# An antibody Fv against a nucleoside 2-deoxyribosyltransferase

A helical glutamate, ringed by heavy-chain loops, marked the site where this Fv was modelled on the nucleoside 2-deoxyribosyltransferase of Candidatus Saccharibacteria. Every structure and binding outcome here came from prediction, and none from measurement.

Target: MQANYSNQPLHHPTPGQPAIFLAGPTPRFDVASQQLISASWRPEAVRIFAALGYEGIVYAPENHDASPQRELDLLKQARWEWEALDAATVVLFWVPRVIDRSLPTLGMPAFTTNVEFGFHIGKNPAKVIYGHPESAPKTRYLDALYTEHTGRQPGKTLEETITQAIACARALQAQDN

Starting Fv: VH: QVQLVQSGAEVKKPGSSVKVSCKASGGNFRNYAISWVRQAPGQGLEWMGWIFVRTGNTNYAQKFQGRVIITADESSNTAYMELNSLKSEDTAVYYCAKYDFWRRLLDDNKDLSDIEIWGQGTMVTVSS VL: DIVLTQTPLSLPVSLGDQASISCRSSQSLQDGDGVNWLHWYLQKPGQSPKLLIYKASNRISGVPDRFSGSGSGTDFTLKISRVEAEDLGVYFCSQDHISHPITFGAGTKLELK

Predicted complex (target, then binder):
Amino acid sequence: MQANYSNQPLHHPTPGQPAIFLAGPTPRFDVASQQLISASWRPEAVRIFAALGYEGIVYAPENHDASPQRELDLLKQARWEWEALDAATVVLFWVPRVIDRSLPTLGMPAFTTNVEFGFHIGKNPAKVIYGHPESAPKTRYLDALYTEHTGRQPGKTLEETITQAIACARALQAQDN
Amino acid sequence: QVQLVQSGAEVKKPGSSVKVSCKASGGNFRNYAISWVRQAPGQGLEWMGWIFVRTGNTNYAQKFQGRVIITADESSNTAYMELNSLKSEDTAVYYCAKYDFWRRLLDDNKDLSDIEIWGQGTMVTVSS
Amino acid sequence: DIVLTQTPLSLPVSLGDQASISCRSSQSLQDGDGVNWLHWYLQKPGQSPKLLIYKASNRISGVPDRFSGSGSGTDFTLKISRVEAEDLGVYFCSQDHISHPITFGAGTKLELK
Repeated sequence: MQANYSNQPLHHPTPGQPAIFLAGPTPRFDVASQQLISASWRPEAVRIFAALGYEGIVYAPENHDASPQRELDLLKQARWEWEALDAATVVLFWVPRVIDRSLPTLGMPAFTTNVEFGFHIGKNPAKVIYGHPESAPKTRYLDALYTEHTGRQPGKTLEETITQAIACARALQAQDN
Repeated sequence: QVQLVQSGAEVKKPGSSVKVSCKASGGNFRNYAISWVRQAPGQGLEWMGWIFVRTGNTNYAQKFQGRVIITADESSNTAYMELNSLKSEDTAVYYCAKYDFWRRLLDDNKDLSDIEIWGQGTMVTVSS
Repeated sequence: DIVLTQTPLSLPVSLGDQASISCRSSQSLQDGDGVNWLHWYLQKPGQSPKLLIYKASNRISGVPDRFSGSGSGTDFTLKISRVEAEDLGVYFCSQDHISHPITFGAGTKLELK
């Protein structure tokens, strides 16, 4: 298993090597205090992929140390993500949304994730795997799009969602061969 | 007004197959999710699976995976449920039901009279 | 799978009585927006089930206001304030939480004493 982060050069898969892109909200930091508002879910995802014996690439669009991204070149980040998405066998969406009015920036609203999900489910639903914690708010539209366009039910834990993504990657590679 | 009319009762031998039809009238069949539910005599309700008519995507309950095939024909506004390798335990009334996933999203509790519409049921008896 | 446990399984009543039926879920049916994905059905003899209450407490159009649903999370109740003859039959609760296969309670038979 190879974890490839957006602050590193893109690693291209070899023939027959699966690659899974980890879509979803990124860590959020308070600008004034520099305190972490919401931690990344991707370090835990990487541990789960390893524990399940996954032998492909995992693309993580964040810094490898989960640190805040410095003055980001939006174009550079977007190009890395486009290339990673092109190389990916499966796009995994994990939506651990938190909307808490008492927190700066509402916590982990994941607004951009909604747009990305809508784009990918419309473009190629066969490559989309999706889940969220049962406690996540404002997921019903994504749930309906996913269920209707794939026939699948959303994963209810990160591990279940990753298990589905690994199985999906295997199935899509079998079709290509 | 949406109505679902199912095919008539059937008597089948163990090991054979049955295919029950569910014809929709009213509304727009393409927008429906059609669910299949069975009820053995004197027993509760058991969900078998559904189909989204517009996309053709299906989801089956684990118990029926490999034995059930749910399909839809838009030209005839008809959904079908086929159950293979019949056993005496499959003796039941089989219902189709319309589910409207998009209206569920809107959650307008006014005018929900047709959010879920059931067919009349089809008795399938499996006996030697 | 989510197990729904109904009590009582049989509820003998006189016309005009109040009736109360409980449904308990093995897991919370409440989603992250506070919506409870629990529904109530009535099945009269020889008929298909008919949806009465949607999302725990919402009466379907045409269902009399003597029917009310309540509860959240794992514990839900259907009440009939004054039972009429047309209310007799079997009541089922059902859940359709998007991440789980659809399941039904075993049913509660509402019948005359």

Numbering runs sequentially along each chain. Binder residues are marked VH or VL, and unmarked residues are the target's. That glutamate, Glu148, formed a salt bridge with VH Arg54, while VL gathered around Arg140 and the flanking loops. Each variant was built on the running best, initially the starting Fv.

## VH T55V, VL D33E and VL H100Y

VH Thr55 (CDR-H2) hydrogen-bonded to the Glu148 backbone, VL Asp33 (CDR-L1) paired with Lys138 and Arg140, and VL His100 (CDR-L3) hydrogen-bonded to Glu134 and Gln153. Carrying these mutations, the modelled complex appeared far less stable than the running best. No reliable pose emerged, leaving the cause unresolved.

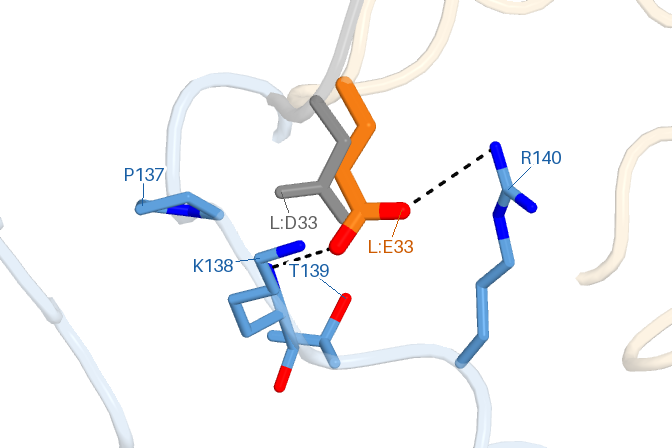
VL D33E near Pro137, Lys138 and Arg140, with the old side chain gray, the new one orange and target residues blue. Only one of the repeated predictions is pictured each time, with dashes for its possible hydrogen bonds; the description keeps to bonds found in a majority of the models.

## VL S99L

VL Ser99 (CDR-L3) hydrogen-bonded to the Pro154 backbone and lay against Lys156. In the S99L variant, the predicted interaction was essentially preserved. Leucine contacted His132, Glu134, Pro154 and Lys156, perhaps offsetting the lost hydrogen bond and the loss of VL His97 packing on Glu134. It was not kept.

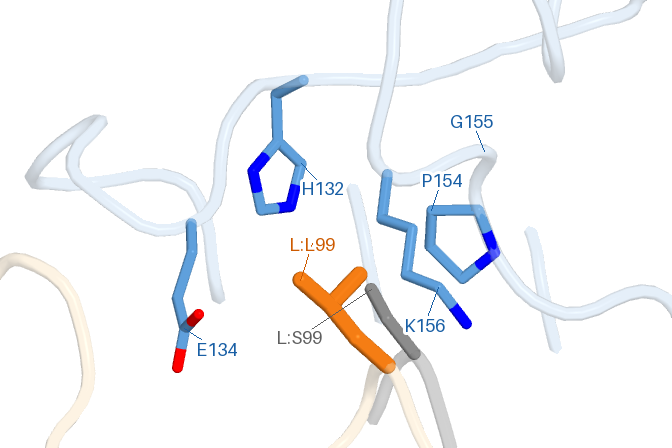
VL S99L beside His132, Glu134, Pro154 and Lys156.

## VH W102Y, VL H97K and VL H100W

VH Trp102 (CDR-H3) covered Tyr141, Ala144 and Leu145 and hydrogen-bonded to Glu148. In CDR-L3, VL His97 rested on Glu134, and VL His100 touched Glu134, Gln153 and Lys156. If these mutations were made, binding would probably be greatly improved, and this variant became the running best.

VH Tyr102 kept the tryptophan's contacts and also packed against Glu148. VL Lys97 formed a salt bridge with Glu134, and VL Trp100 lay against Thr147 and Gln153. Arg140 traded its salt bridges with VL Asp31 and VL Asp33 for hydrogen bonds to the backbone of VL Asp96 and VL Lys97. CDR-L3 seemed to have settled more closely against the helix, though no single mutation could be credited.

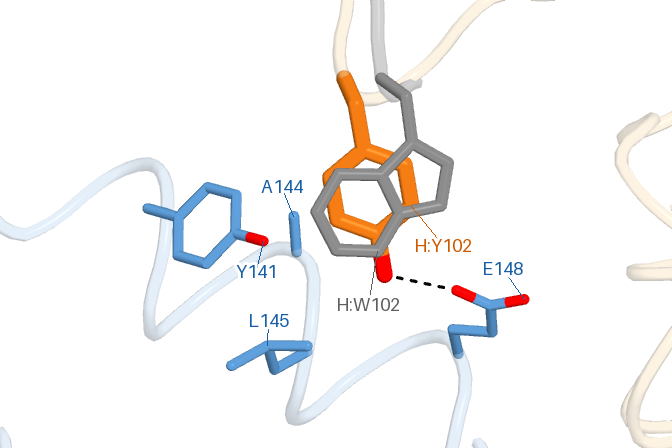
VH W102Y beside Tyr141, Ala144, Leu145 and Glu148.

## VH N59T

VH Asn59 (CDR-H2) hydrogen-bonded to the Gly151 backbone. N59T was predicted to be binding-neutral and was not adopted. The shorter threonine only grazed Gly151, suggesting that this bond contributed little.

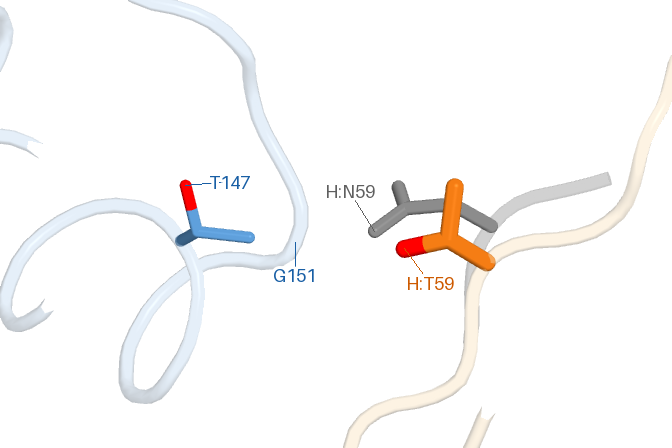
VH N59T near Thr147 and Gly151.

## VH N57G, VH Y102I and VL I98F

VH Asn57 (CDR-H2) hydrogen-bonded to the backbone of Glu148 and His149, VH Tyr102 spanned the helix from Tyr141 to Glu148, and the VL Ile98 backbone (CDR-L3) bonded to Gln153. With these mutations, the modelled complex looked much less stable than the running best.

VH Gly57 made no lasting contact, and VH Ile102 reached only Tyr141. VL Phe98 kept the backbone bond and added packing on Glu134 and Lys156. The loosened hold around Glu148 was a plausible cause.

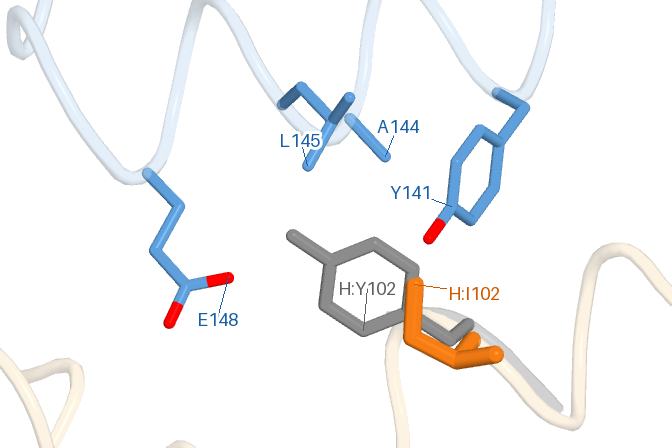
VH Y102I near Tyr141, Ala144, Leu145 and Glu148.

## VH Y102F, VL W37Y and VL W100F

VH Tyr102 hydrogen-bonded to Glu148, the framework residue VL Trp37 lay against Arg140, and VL Trp100 contacted Thr147 and Gln153. In this variant, the predicted interaction was weakened, so it was dropped.

The smaller VL rings kept their partners, but VH Phe102, lacking a hydroxyl, lost Glu148 as well as Leu145. VL Ile98 lost its bond to Gln153, while VL Ser99 gained one to Thr147. The missing hydroxyl may have mattered, but was not tested alone.

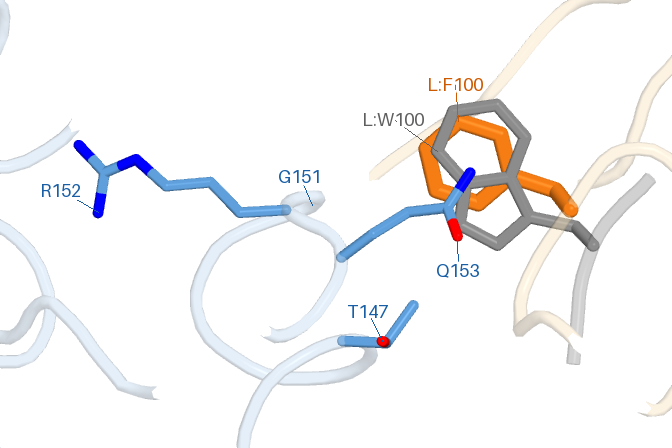
VL W100F near Thr147, Gly151 and Gln153.

## VL D33E

VL Asp33 packed against Pro137 and held Lys138 through both a salt bridge and a hydrogen bond to its backbone. If D33E were made, binding would probably be severely compromised.

Glutamate kept all those contacts, and the only visible loss was the bond between the VL Asp96 backbone and Arg140. The extra methylene may have nudged the neighboring loops, but the contacts did not explain so large a drop.

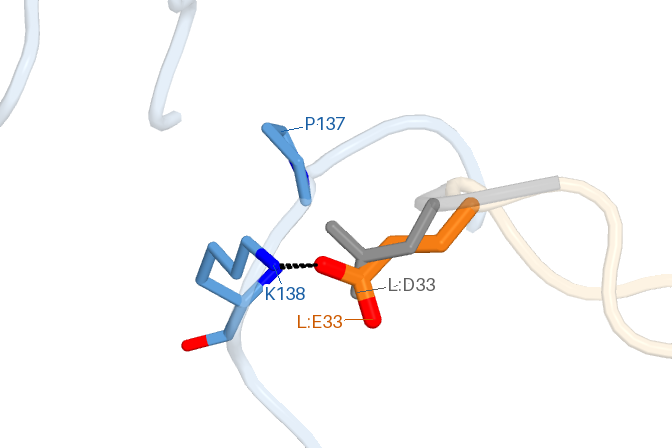
VL D33E beside Pro137 and Lys138.

## VL S99L alongside VL Lys97 and VL Trp100

In the running best, VL Ser99 only brushed Arg140. Here S99L was a predicted gain for binding and was carried forward.

Leucine packed against Arg140 and Asp143, although VH Tyr102 lost its packing on Glu148. The earlier mutations had apparently turned this position toward the helix, where a larger nonpolar side chain could cover the aliphatic parts of charged residues. A previously neutral mutation thus paid off among new neighbors.

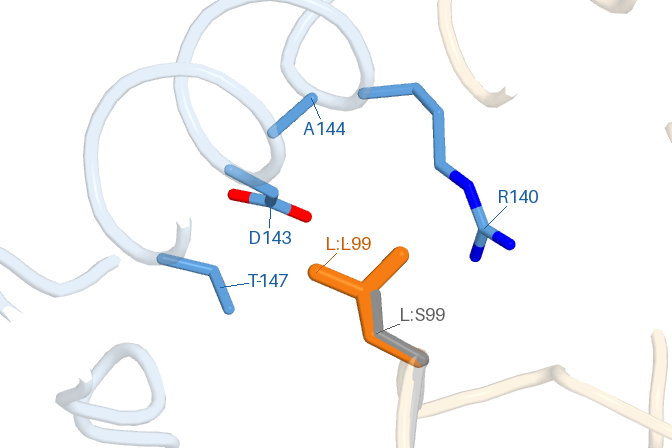
VL S99L near Arg140, Asp143, Ala144 and Thr147.

## VH F52Q, VL D33Y and VL I98Q

VH Phe52 (CDR-H2) lay over Thr147 and Glu148, VL Asp33 held Lys138, and the VL Ile98 backbone bonded to Gln153. Carrying these mutations, the complex was computed to be far less stable than the running best. Its pose was too uncertain to read. Losing the aspartate or the nonpolar cover on the helix could each have contributed.

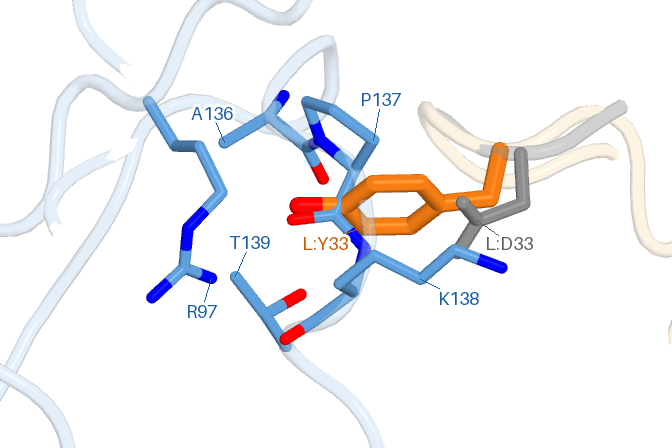
VL D33Y, laid onto the earlier design's pose, near Ala136, Pro137 and Lys138.

## VH F52L

VH Phe52 packed against Thr147 and Glu148. In the F52L variant, the modelled interaction was largely preserved, and the running best stood. Leucine covered the same residues, and VH Phe101 picked up Thr147. Nonpolar bulk seemed sufficient here, even without a ring.

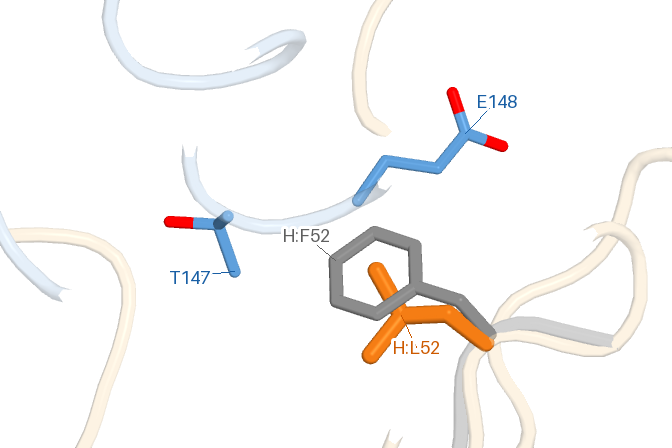
VH F52L beside Thr147 and Glu148.

## VH T55S, VL W37Y and VL K97R

VH Thr55 bonded to the Glu148 backbone and touched Glu148 and His149. VL Trp37 rested on Arg140, and VL Lys97 paired with Glu134 while its backbone bonded to Arg140. If these mutations were made, binding would probably be compromised.

VH Ser55 kept its hydrogen bond but lost His149, and VL Tyr37 stayed on Arg140. VL Arg97 gave up Glu134 and placed its positive charge near Arg140. Repulsion was one possible cause, alongside the smaller side chains at the other positions.

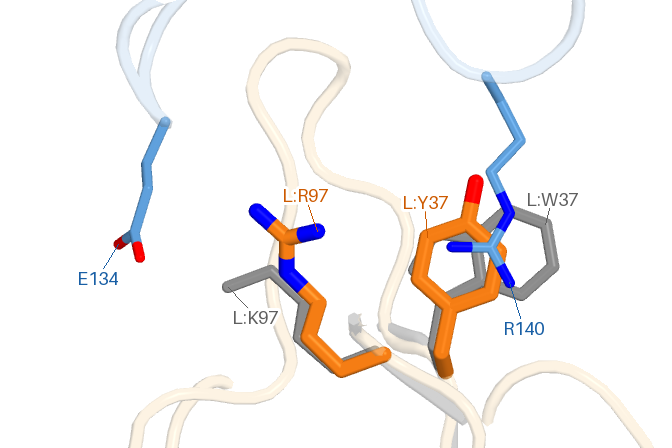
VL K97R and VL W37Y near Glu134 and Arg140.

## VH L105I

VH Leu105 (CDR-H3) lay against Arg140 and Tyr141. L105I was binding-neutral in the prediction and was not kept. Isoleucine made the same contacts, so this patch appeared indifferent to where the side chain branched.

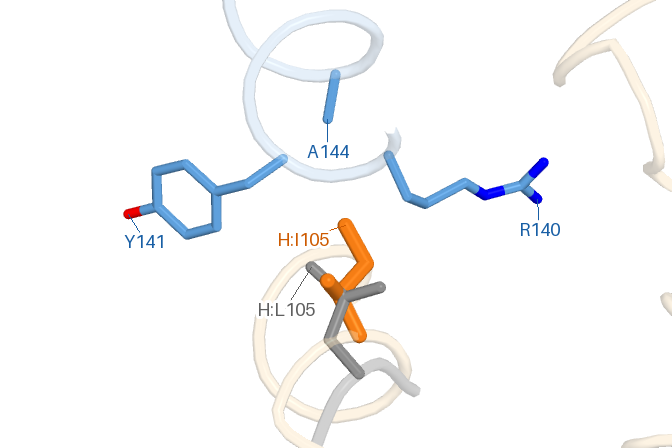
VH L105I near Arg140, Tyr141 and Ala144.

## VH Y102F, VL W37Y and VL W100V

VH Tyr102 lay along the helix and bonded to Glu148, VL Trp37 touched Arg140, and VL Trp100 packed against Gln153 and bonded to it through the backbone. With these mutations, the predicted complex appeared much less stable than the running best.

VH Phe102 kept its packing without the Glu148 bond, and VL Tyr37 remained on Arg140. VL Val100 still touched Gln153, but both it and VL Ile98 lost their backbone bonds there, and VL Leu99 left Arg140 and Asp143. The drop exceeded that of the similar variant with VL Phe100, hinting that a ring here supported CDR-L3, although the backgrounds differed at VL position 99.

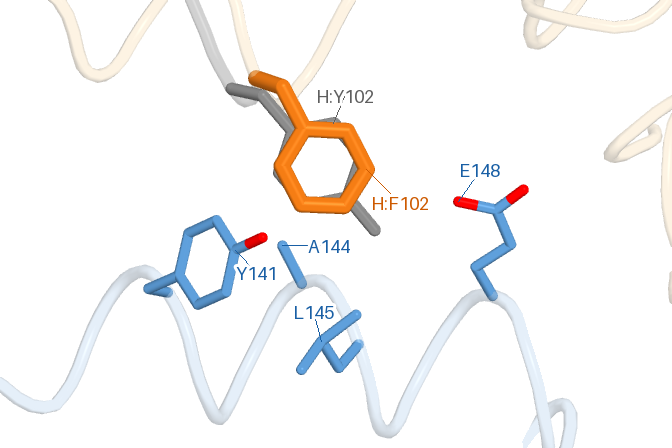
VH Y102F near Tyr141, Ala144, Leu145 and Glu148.

## VL K97Y

VL Lys97 formed a salt bridge with Glu134 and a backbone bond to Arg140. In the K97Y variant, the predicted interaction was roughly preserved, and lysine stayed. Tyrosine kept only the backbone bond. The salt bridge therefore seemed dispensable, and its loss was an unlikely explanation for the K97R variant's decline.

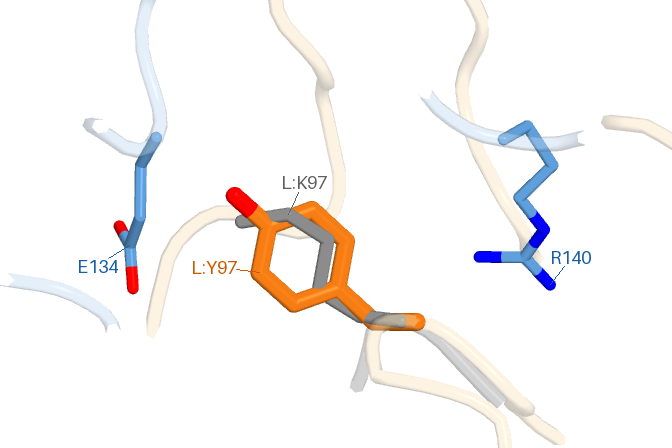
VL K97Y near Glu134 and Arg140.

## VH T55Y, VL D31Y and VL D33V

VH Thr55 bonded to the Glu148 backbone, VL Asp31 (CDR-L1) only skimmed Glu134, and VL Asp33 held Pro137 and Lys138. If these mutations were made, binding would probably be badly compromised.

VH Tyr55 bonded to His149 instead, and VL Tyr31 bonded to His132 and Asp143. VL Val33 lost Lys138, and the salt bridge between VH Arg54 and Glu148 disappeared. The new hydrogen bonds apparently could not replace these charged anchors.

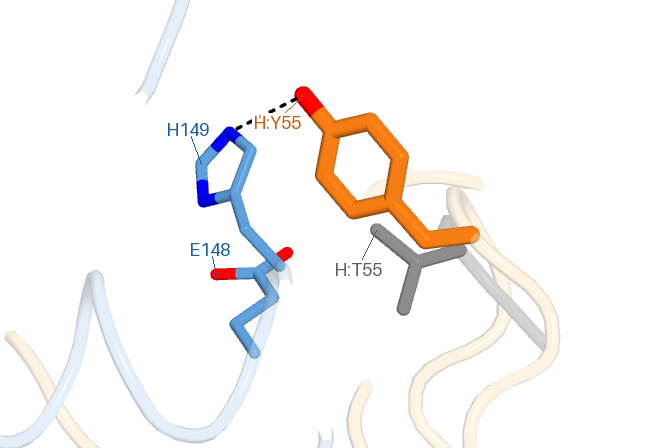
VH T55Y beside Glu148 and His149.

## The resulting design

The best design carried VH W102Y with VL H97K, S99L and H100W. It had a confidently modelled interface and was predicted to bind far better than the starting Fv.

Sequence: VH: QVQLVQSGAEVKKPGSSVKVSCKASGGNFRNYAISWVRQAPGQGLEWMGWIFVRTGNTNYAQKFQGRVIITADESSNTAYMELNSLKSEDTAVYYCAKYDFYRRLLDDNKDLSDIEIWGQGTMVTVSS VL: DIVLTQTPLSLPVSLGDQASISCRSSQSLQDGDGVNWLHWYLQKPGQSPKLLIYKASNRISGVPDRFSGSGSGTDFTLKISRVEAEDLGVYFCSQDKILWPITFGAGTKLELK

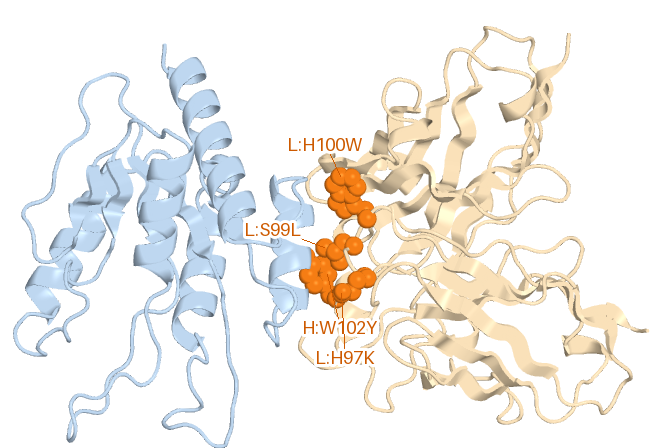
The whole final complex, with the target pale blue, the binder pale orange and side chains differing from the start as orange spheres.

## What this target wants

The predictions favored surrounding Glu148 with polar partners: VH Arg54 for its charge, VH Thr55 and VH Asn57 for its backbone, and VH Tyr102, whose ring also covered Tyr141, Ala144 and Leu145. Nonpolar side chains suited VH positions 52 and 105, with some freedom of shape.

In VL, they favored Asp33 at Lys138, CDR-L3 backbone bonds to Arg140 and Gln153, a large ring at position 100 and, in that setting, leucine at position 99. VH position 59 and VL position 97 each tolerated losing a polar side-chain contact.

Above all, the predictions argued against replacing VL Asp33, even with glutamate. Variants that removed the hydrogen-bond donor at VH position 102, shrank VL Trp37 or VL Trp100, or placed arginine at VL position 97 also fared worse, though those mutations were only tested in combination.